# Fitting a minibinder to a GAF domain-containing protein from Microvirga arabica

The most distinctive residue at this site is a tyrosine on one of the target's strands, with acidic residues next to it and a patch of leucine, isoleucine and methionine nearby. The target is a GAF domain-containing protein from Microvirga arabica, and the binder is a 65-residue helical minibinder. All structures and binding outcomes here are computed predictions, not measurements.

Target sequence: MPNVIIDRVTVFARIHFGVPICLVNLIEADQALVASKQGLDASRLDRRIAFCSYTILQPSVLVVPDARADERFKDNPVVTGEPCIRFYAGAPLVYDGEVRLGPLCLLDTKPRSFSRGEQAELQMLADQVIGVIVSRMLGLPEPDISAALSI

Starting binder: MPYFVSKEVLMRVLKKNLKAMKENKERYPGSEEVIEEIERALEEEDEDALWRALMELVKYVLSLP

Predicted starting complex, target first:
Amino acid sequence: MPNVIIDRVTVFARIHFGVPICLVNLIEADQALVASKQGLDASRLDRRIAFCSYTILQPSVLVVPDARADERFKDNPVVTGEPCIRFYAGAPLVYDGEVRLGPLCLLDTKPRSFSRGEQAELQMLADQVIGVIVSRMLGLPEPDISAALSI
Amino acid sequence: MPYFVSKEVLMRVLKKNLKAMKENKERYPGSEEVIEEIERALEEEDEDALWRALMELVKYVLSLP
Repeated sequence: MPNVIIDRVTVFARIHFGVPICLVNLIEADQALVASKQGLDASRLDRRIAFCSYTILQPSVLVVPDARADERFKDNPVVTGEPCIRFYAGAPLVYDGEVRLGPLCLLDTKPRSFSRGEQAELQMLADQVIGVIVSRMLGLPEPDISAALSI
Repeated sequence: MPYFVSKEVLMRVLKKNLKAMKENKERYPGSEEVIEEIERALEEEDEDALWRALMELVKYVLSLP
């Protein structure tokens, strides 16, 4: 489901953080719906629910510096095989301060640290994504995300 | 359950959005099925139905130009 404004965020984030993959996922009861993607074939992400599911269990950015060293993810097919994911960072899309719809997330095939400053930037971008969604749900003008994308 | 949110919160959110959609119908072309799903979920007060209705609403608004 393409959305031009949300795609601007995922395109920017991929370049800004220097990662090959950036996604916005919505969590349904039994699957994740990819709402925006950059840098990956969506069919290879249908098993990504485990990363996204862990992200929405917490109100803060989930950082996995190296998935091979993480008991939750080391045996996941996209870690043990192609595309050989190593790094994950996911910021929750929080509606009304309480409802976590899914993540804005970054993935890389190389391990990586992710500073608190970078986590804050990712969360700010996630807040822009949820702002677009909420504005549409309420029939309000969408936020001008251009200023947020100048970080 | 992936929601980690109360049924009360889900109902409040959906009622607010249902009101907005009905008051601004021309902004929501083709929303009849989504509206009916929200109304059904609110009547049933079932957490899974409420979550599904919320996700259908999100998917619907993301499909708008």

Each mutant is built on the current lead, the best design so far, and compared with it. Substitutions are always in the binder, and residues of the target are marked as such.

## The rim near target Leu138

The first mutant is Pro2→Lys + Lys16→Glu. Pro2, in the opening loop, grazes target Ile56, while Lys16 on helix 1 rests against target Leu138. The binder bearing this pair is predicted to outperform the starting design, and it becomes the current lead. Neither new residue holds a steady contact, and Val5 comes off target Val99, so the contacts don't explain the gain.

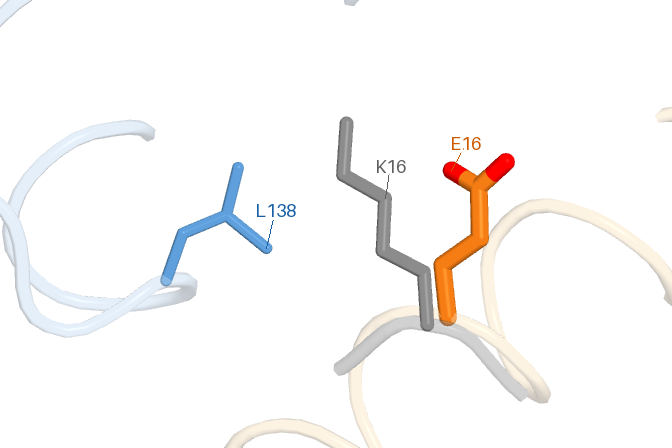
Lys16→Glu beside target Leu138, with the old side chain in gray, the new one in orange and the target in blue. Here and below, any dashes link polar atoms that lie close in one sampled model; some don't hold up in repeat predictions, and the text doesn't count them.

## Helix 3 and the target's hydrophobic patch

Next is Val58→Phe + Lys59→Leu, both on helix 3. Val58 sits on target Leu26 and Ile133; Lys59 lies along target Met1 and Leu33 and forms a salt bridge with target Glu28. Predicted binding comes out about equal to the current lead's, so the lead stays. Phe58 reaches target Tyr95, Leu101 and Ile133, and Leu59 meets target Leu33 and Ala35. This new packing may just offset the lost salt bridge and the contacts that binder Leu54 and Leu57 give up.

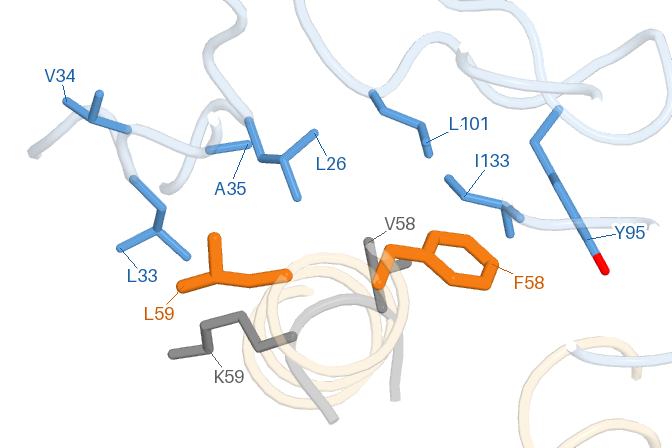
Val58→Phe + Lys59→Leu among target Leu26, Leu33, Ala35, Tyr95, Leu101 and Ile133.

Trp51→Gln + Val58→Ala changes that same valine and a tryptophan that covers target Val99 and Leu101 while hydrogen bonding to the backbone of target Ile27. The computed outcome for binding is a steep decline. Gln51 finds no lasting partner, and Ala58 only brushes target Leu26, Ile133 and Met137. Both substitutions remove hydrophobic bulk, which probably leaves the patch poorly covered.

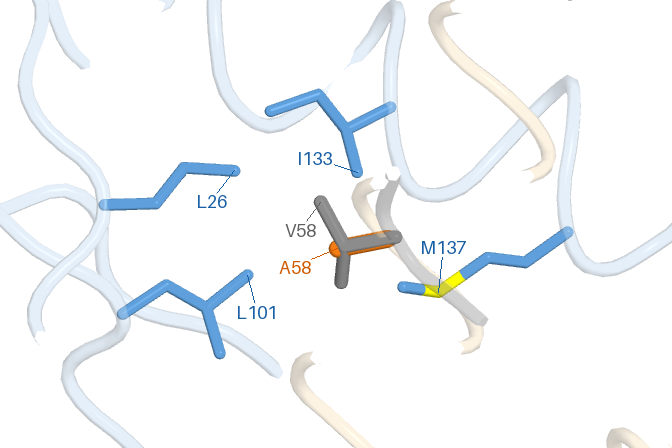
Val58→Ala facing target Leu26, Leu101, Ile133 and Met137.

Leu54→Asn + Lys59→Asn replaces a leucine lying on target Leu101 and the lysine paired with target Glu28. The model estimates that this greatly diminishes binding. It cannot place the binder reliably, so there are no new contacts to read. A short, neutral amide is plausibly a poor stand-in for either a greasy leucine or a long, charged lysine.

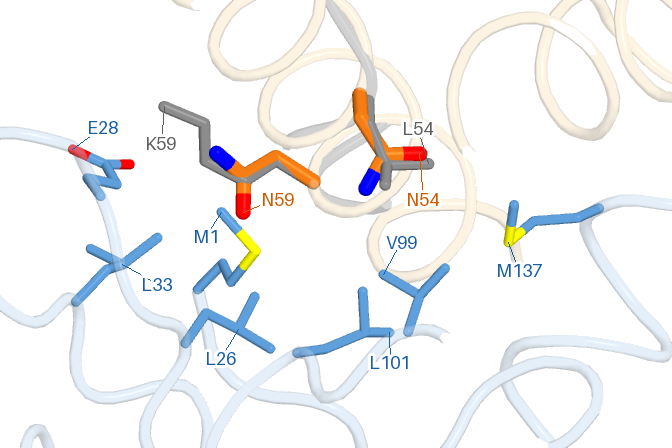
Leu54→Asn + Lys59→Asn laid onto the earlier design's pose, near target Glu28, Leu33 and Leu101.

In Arg12→Thr + Trp51→Phe, the tryptophan over target Val99 and Leu101 changes along with a helix 1 arginine that forms salt bridges to target Asp96 and Glu98. This mutant's modelled grip is far looser than the current lead's. Thr12 makes no steady contact, and Phe51 merely skims target Ile27, Val99 and Arg100. Threonine has no charge for the acids, and phenylalanine is smaller than tryptophan with no hydrogen bond donor, so either could be responsible.

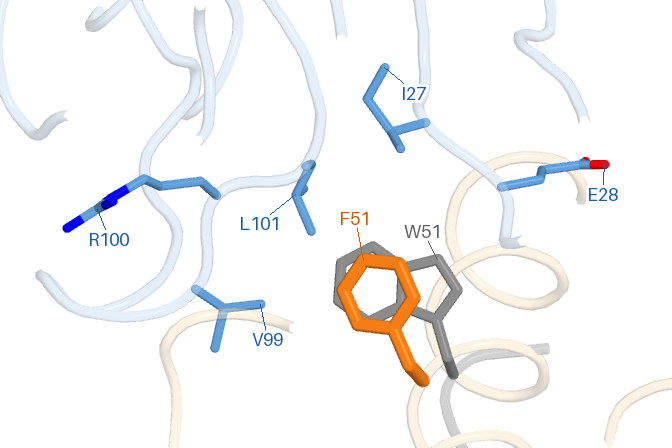
Trp51→Phe near target Ile27, Val99, Arg100 and Leu101.

Phe4→Ala + Leu62→Glu touches both ends of the binder. Phe4 leans on target Ile56 and Leu57, and Leu62 nestles among target Asn3, Ile6 and Ile133. In the prediction, the change seems to hurt badly, and no dependable bound arrangement emerges. Burying a carboxylate between isoleucines is likely costly, though losing the phenyl ring could matter as much.

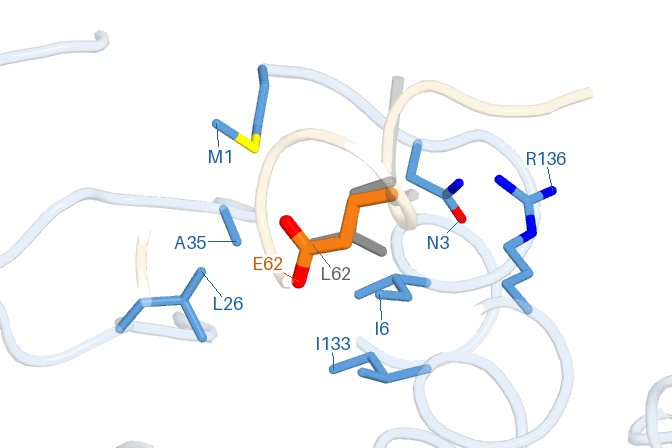
Leu62→Glu laid onto the earlier design's pose, with target Asn3, Ile6, Ile133 and Arg136.

## Around target Tyr95 and the neighbouring strands

Now take Tyr3→Ala + Asn17→Tyr. Tyr3 lightly touches target Ala29; Asn17, on helix 1, hydrogen bonds to target Tyr95 and sits against target Met137. The binder bearing these substitutions is predicted to underperform the current lead by a wide margin. Tyr17 keeps the hydrogen bond and adds packing on target Tyr95 and Leu138, while Ala3 grazes target Arg100. However, Val9 and Arg12 both lose target Glu98, suggesting that the larger ring may displace helix 1.

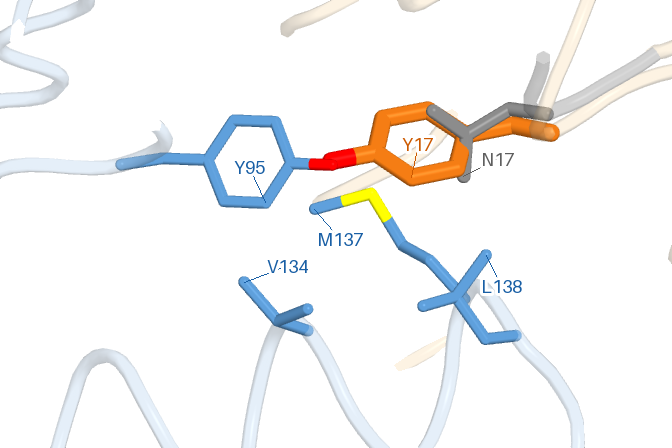
Asn17→Tyr beside target Tyr95, Met137 and Leu138.

Val13→Ala + Trp51→Tyr alters a valine resting on target Tyr95 and the tryptophan spanning target Ile27, Val99 and Leu101. Computed binding comes out much weaker than for the current lead. Ala13 still touches target Tyr95, and Tyr51 retains the backbone hydrogen bond but not the packing. Leu54 also leaves target Leu101. The hydrogen bond alone appears insufficient at position 51, although the smaller residue at 13 may contribute.

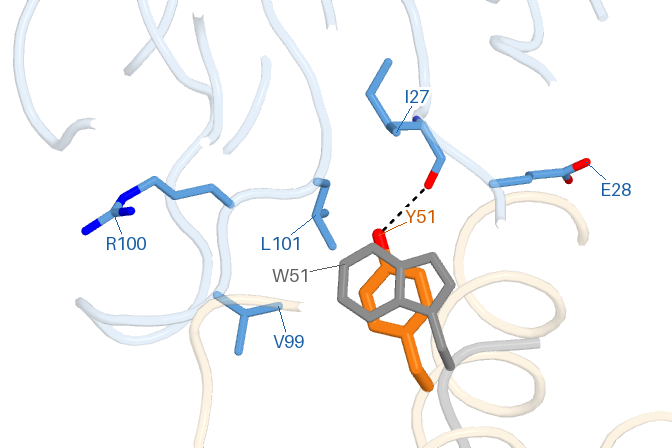
Trp51→Tyr with target Ile27, Val99 and Leu101.

Tyr3→Val + Asn17→Gln again changes the residue near target Ala29 and the amide bonded to target Tyr95. The predicted outcome is a large decline in binding. Val3 has no regular contact, and Gln17 bonds to the backbone of target Met137 instead of the tyrosine. Binder Tyr28 also loses its bond to target Gly139. One extra methylene may be enough to misplace the amide.

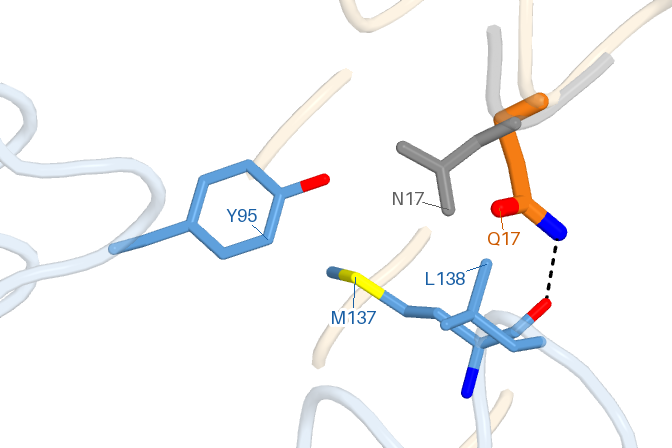
Asn17→Gln next to target Tyr95, Met137 and Leu138.

Val13→Leu + Glu43→Arg combines the valine on target Tyr95 with a helix 2 glutamate that has no steady target contact. The model estimates that the pair boosts binding, and both substitutions carry forward into the current lead. Leu13 contacts target Asp96 as well as Tyr95, and Val5 regains target Val99, though Arg12 lets go of target Glu98. Leucine probably fills the space better. Arg43 stays off the interface, but a longer-range effect of its charge can't be excluded.

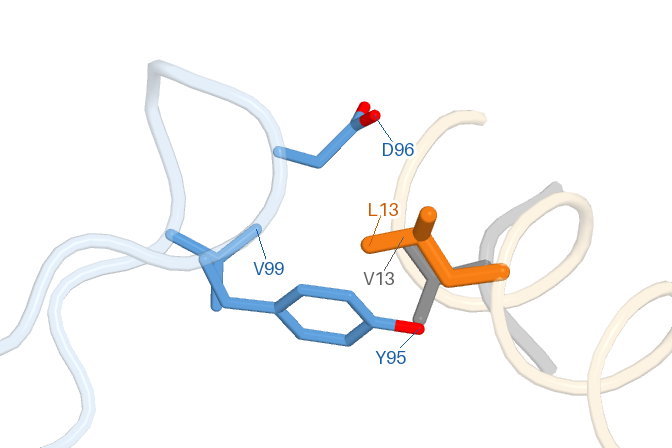
Val13→Leu against target Tyr95, Asp96 and Val99.

In Val9→Gly + Glu37→Met, Val9 starts out against target Glu98, while Glu37 on helix 2 has no regular partner on the target. The mutant's predicted grip is much looser than before. Gly9 hardly reaches target Glu98 and Met37 stays out of contact, although Arg12 recovers its bridge to that acid. Glycine removes packing and tends to destabilize helices, either of which could explain the drop.

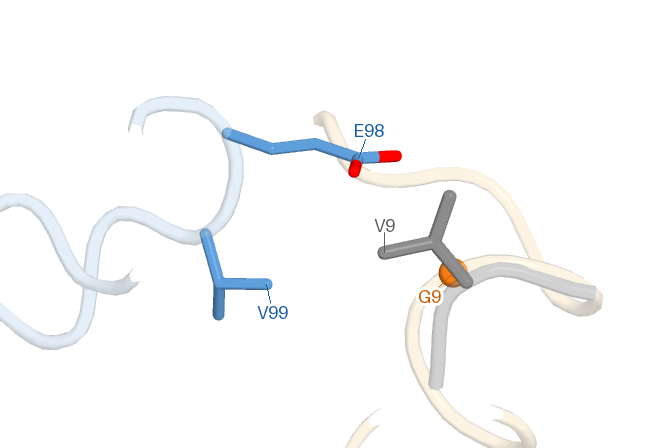
Val9→Gly beside target Glu98 and Val99.

Tyr3→Phe + Leu13→Phe replaces a tyrosine now resting on target Ala29 and the leucine on target Tyr95 and Asp96. The change seems to hurt modelled binding severely. Phe3 moves to target Leu57, Phe13 trades target Asp96 for Met137, and Asn17 loses its hydrogen bond to target Tyr95. A rigid ring at 13 may crowd the asparagine one helical turn away.

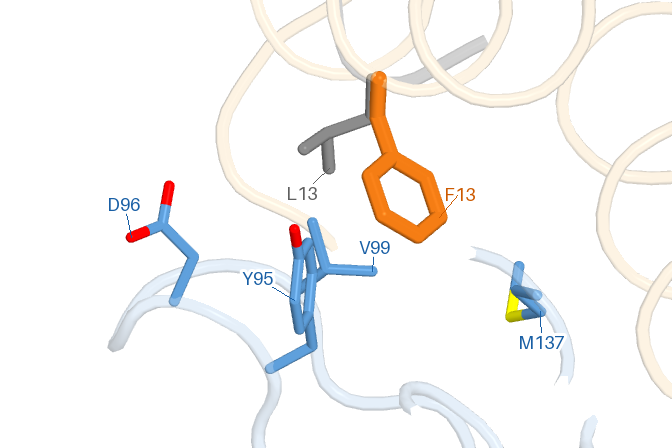
Leu13→Phe among target Tyr95, Asp96, Val99 and Met137.

## Helices 1 and 3 together

Leu13→Arg + Lys59→Phe changes that same leucine and the lysine touching target Met1, Glu28 and Leu33. This binder is expected to underperform the current lead. Arg13 keeps leucine's packing partners and forms salt bridges with target Asp96 and Glu98, but Arg12 loses its own bridge. Phe59 covers target Leu26, Leu33 and Ala35 at the cost of the charge pair with target Glu28. The new interactions apparently don't repay those they replace.

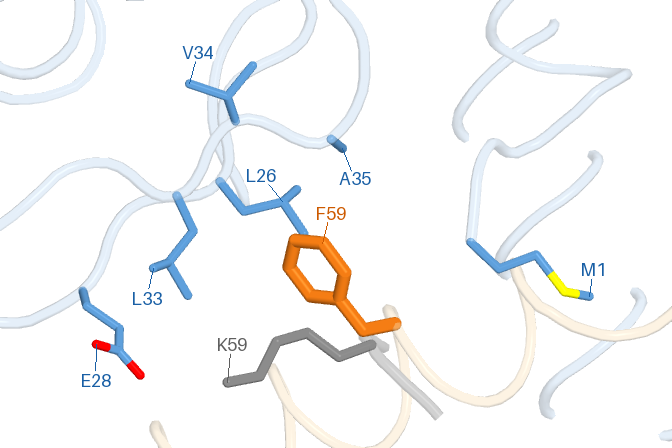
Lys59→Phe with target Leu26, Glu28, Leu33 and Ala35.

Leu13→Ser + Val58→Ile alters the residues lying on target Tyr95 and Asp96 and on target Leu26 and Ile133, respectively. Predicted binding comes out far weaker than for the current lead. Ser13 hydrogen bonds to target Tyr95 but no longer reaches target Asp96. Ile58 swaps target Leu26 for Leu101, which binder Leu54 vacates. Reduced hydrophobic cover at 13, rearranged packing on helix 3, or both could be the cause.

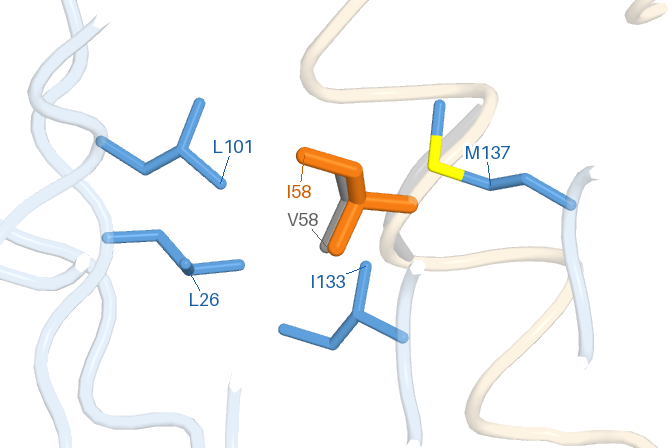
Val58→Ile facing target Leu26, Leu101, Ile133 and Met137.

## The end of the target helix at Met137

Asn17→Met + Arg27→Tyr replaces the partner of target Tyr95 and a loop arginine that contacts target Gly139 and bonds to its backbone. The computed outcome is a sharp decline. Met17 touches only target Met137, and Tyr27 has no lasting contact. Binder Tyr28 loses its bonds to target Arg136 and Gly139, and Ala20 comes off target Leu138. The polar network around the end of this target helix seems to loosen.

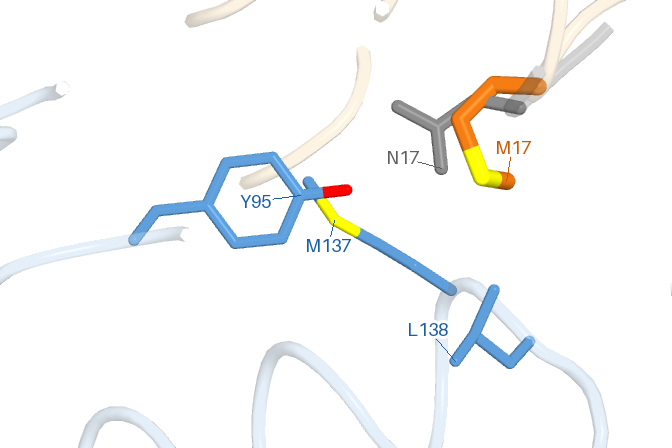
Asn17→Met near target Tyr95, Met137 and Leu138.

Asn17→Thr + Val58→Ala changes the asparagine on target Tyr95 and Met137 and the valine on target Leu26 and Ile133. The model estimates that this diminishes binding. Thr17 keeps target Met137 without the hydrogen bond to the tyrosine, and Ala58 makes only glancing contacts. The loss is milder than when Ala58 accompanied Gln51, which hints that removing the tryptophan mattered there, although the leads differ.

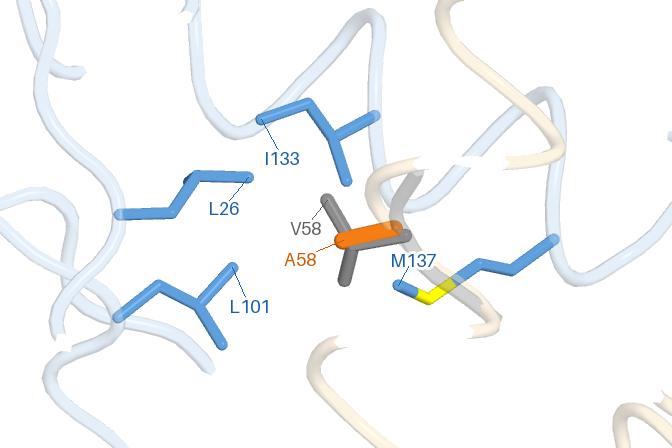
Val58→Ala with target Leu26, Leu101, Ile133 and Met137.

Lys15→Arg + Lys25→Pro involves lysines on helix 1 and the following loop, neither in steady contact with the target. The predicted grip is about as tight as before, and the current lead stays. Neither replacement engages the target, which probably explains the indifference despite small shifts around target Arg136 and Met137.

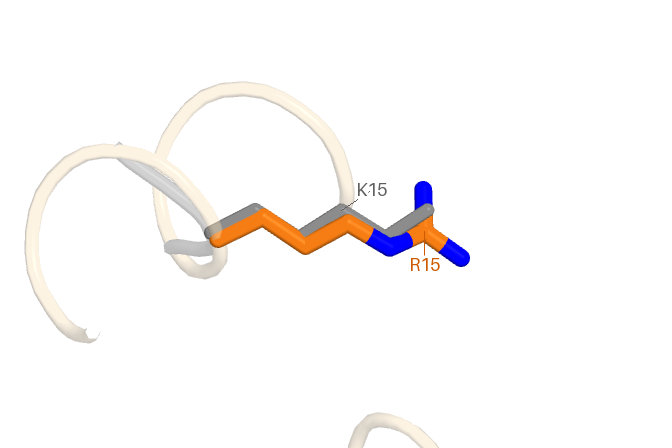
Lys15→Arg, with no target residue close enough to be drawn.

Asn17→Thr + Tyr28→Lys changes the partner of target Tyr95 and a loop tyrosine that hydrogen bonds to the backbone of target Arg136, Met137 and Gly139. The change seems to hurt predicted binding. Thr17 again touches only target Met137, Lys28 finds no stable partner, and Arg27 releases target Gly139. Tyr28 may hold this loop in place, but both Thr17 mutants decline, so its share is uncertain.

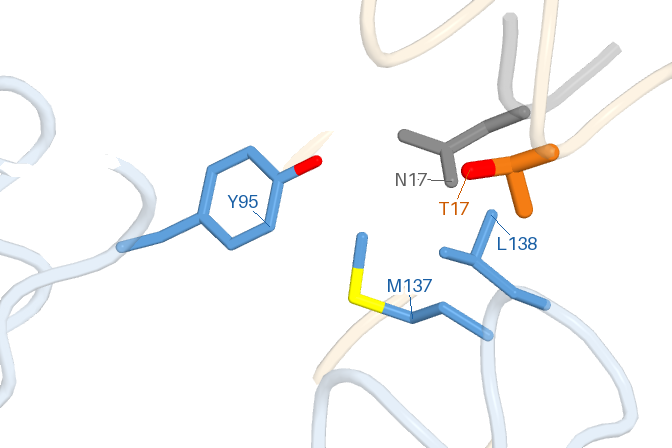
Asn17→Thr beside target Tyr95, Met137 and Leu138.

## The interface as a whole

The best design overall carries Pro2→Lys + Val13→Leu + Lys16→Glu + Glu43→Arg. It is predicted to bind far better than the start, with a confidently modelled interface, although Leu13 is the only new residue in steady contact with the target.

Final binder: MKYFVSKEVLMRLLKENLKAMKENKERYPGSEEVIEEIERALREEDEDALWRALMELVKYVLSLP

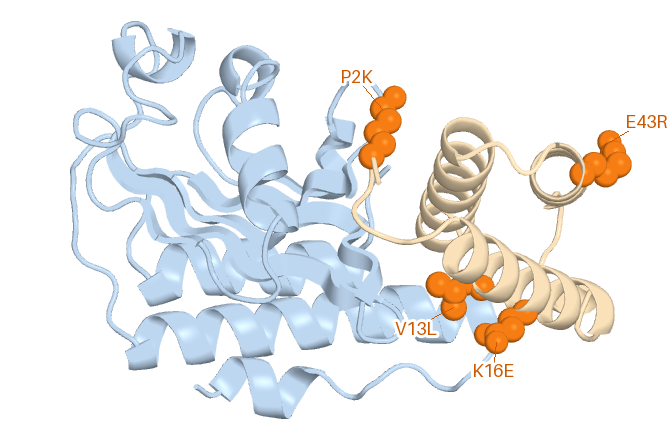
The whole final complex, with the target in pale blue, the binder in pale orange and side chains that differ from the start as orange spheres.

Because substitutions always come in pairs, preferences at single positions are inferences. On helix 3, the predictions favor a hydrophobic face: Trp51 for both packing and a backbone hydrogen bond, Leu54 over target Leu101, Val58 on target Leu26 and Ile133, and Leu62 by target Ile6. Lys59 suits target Glu28, though leucine there is tolerated together with Phe58.

On helix 1, they favor a medium-sized aliphatic residue at 13, preferably leucine, against target Tyr95, with the short amide of Asn17 bonding to that tyrosine. Val9 and a positive Arg12 serve the acidic edge of the site. In the loops, they favor keeping Phe4 on target Ile56 and Leu57, and Arg27 and Tyr28 as hydrogen bond partners for the backbone where the target helix ends.

The predictions argue against shrinking Trp51, putting polar residues at 54 or 62, using alanine or isoleucine at 58, or placing glycine at 9. They also disfavor small, aromatic or charged residues at 13 and every replacement tried for Asn17, especially the longer ones, even when these add contacts.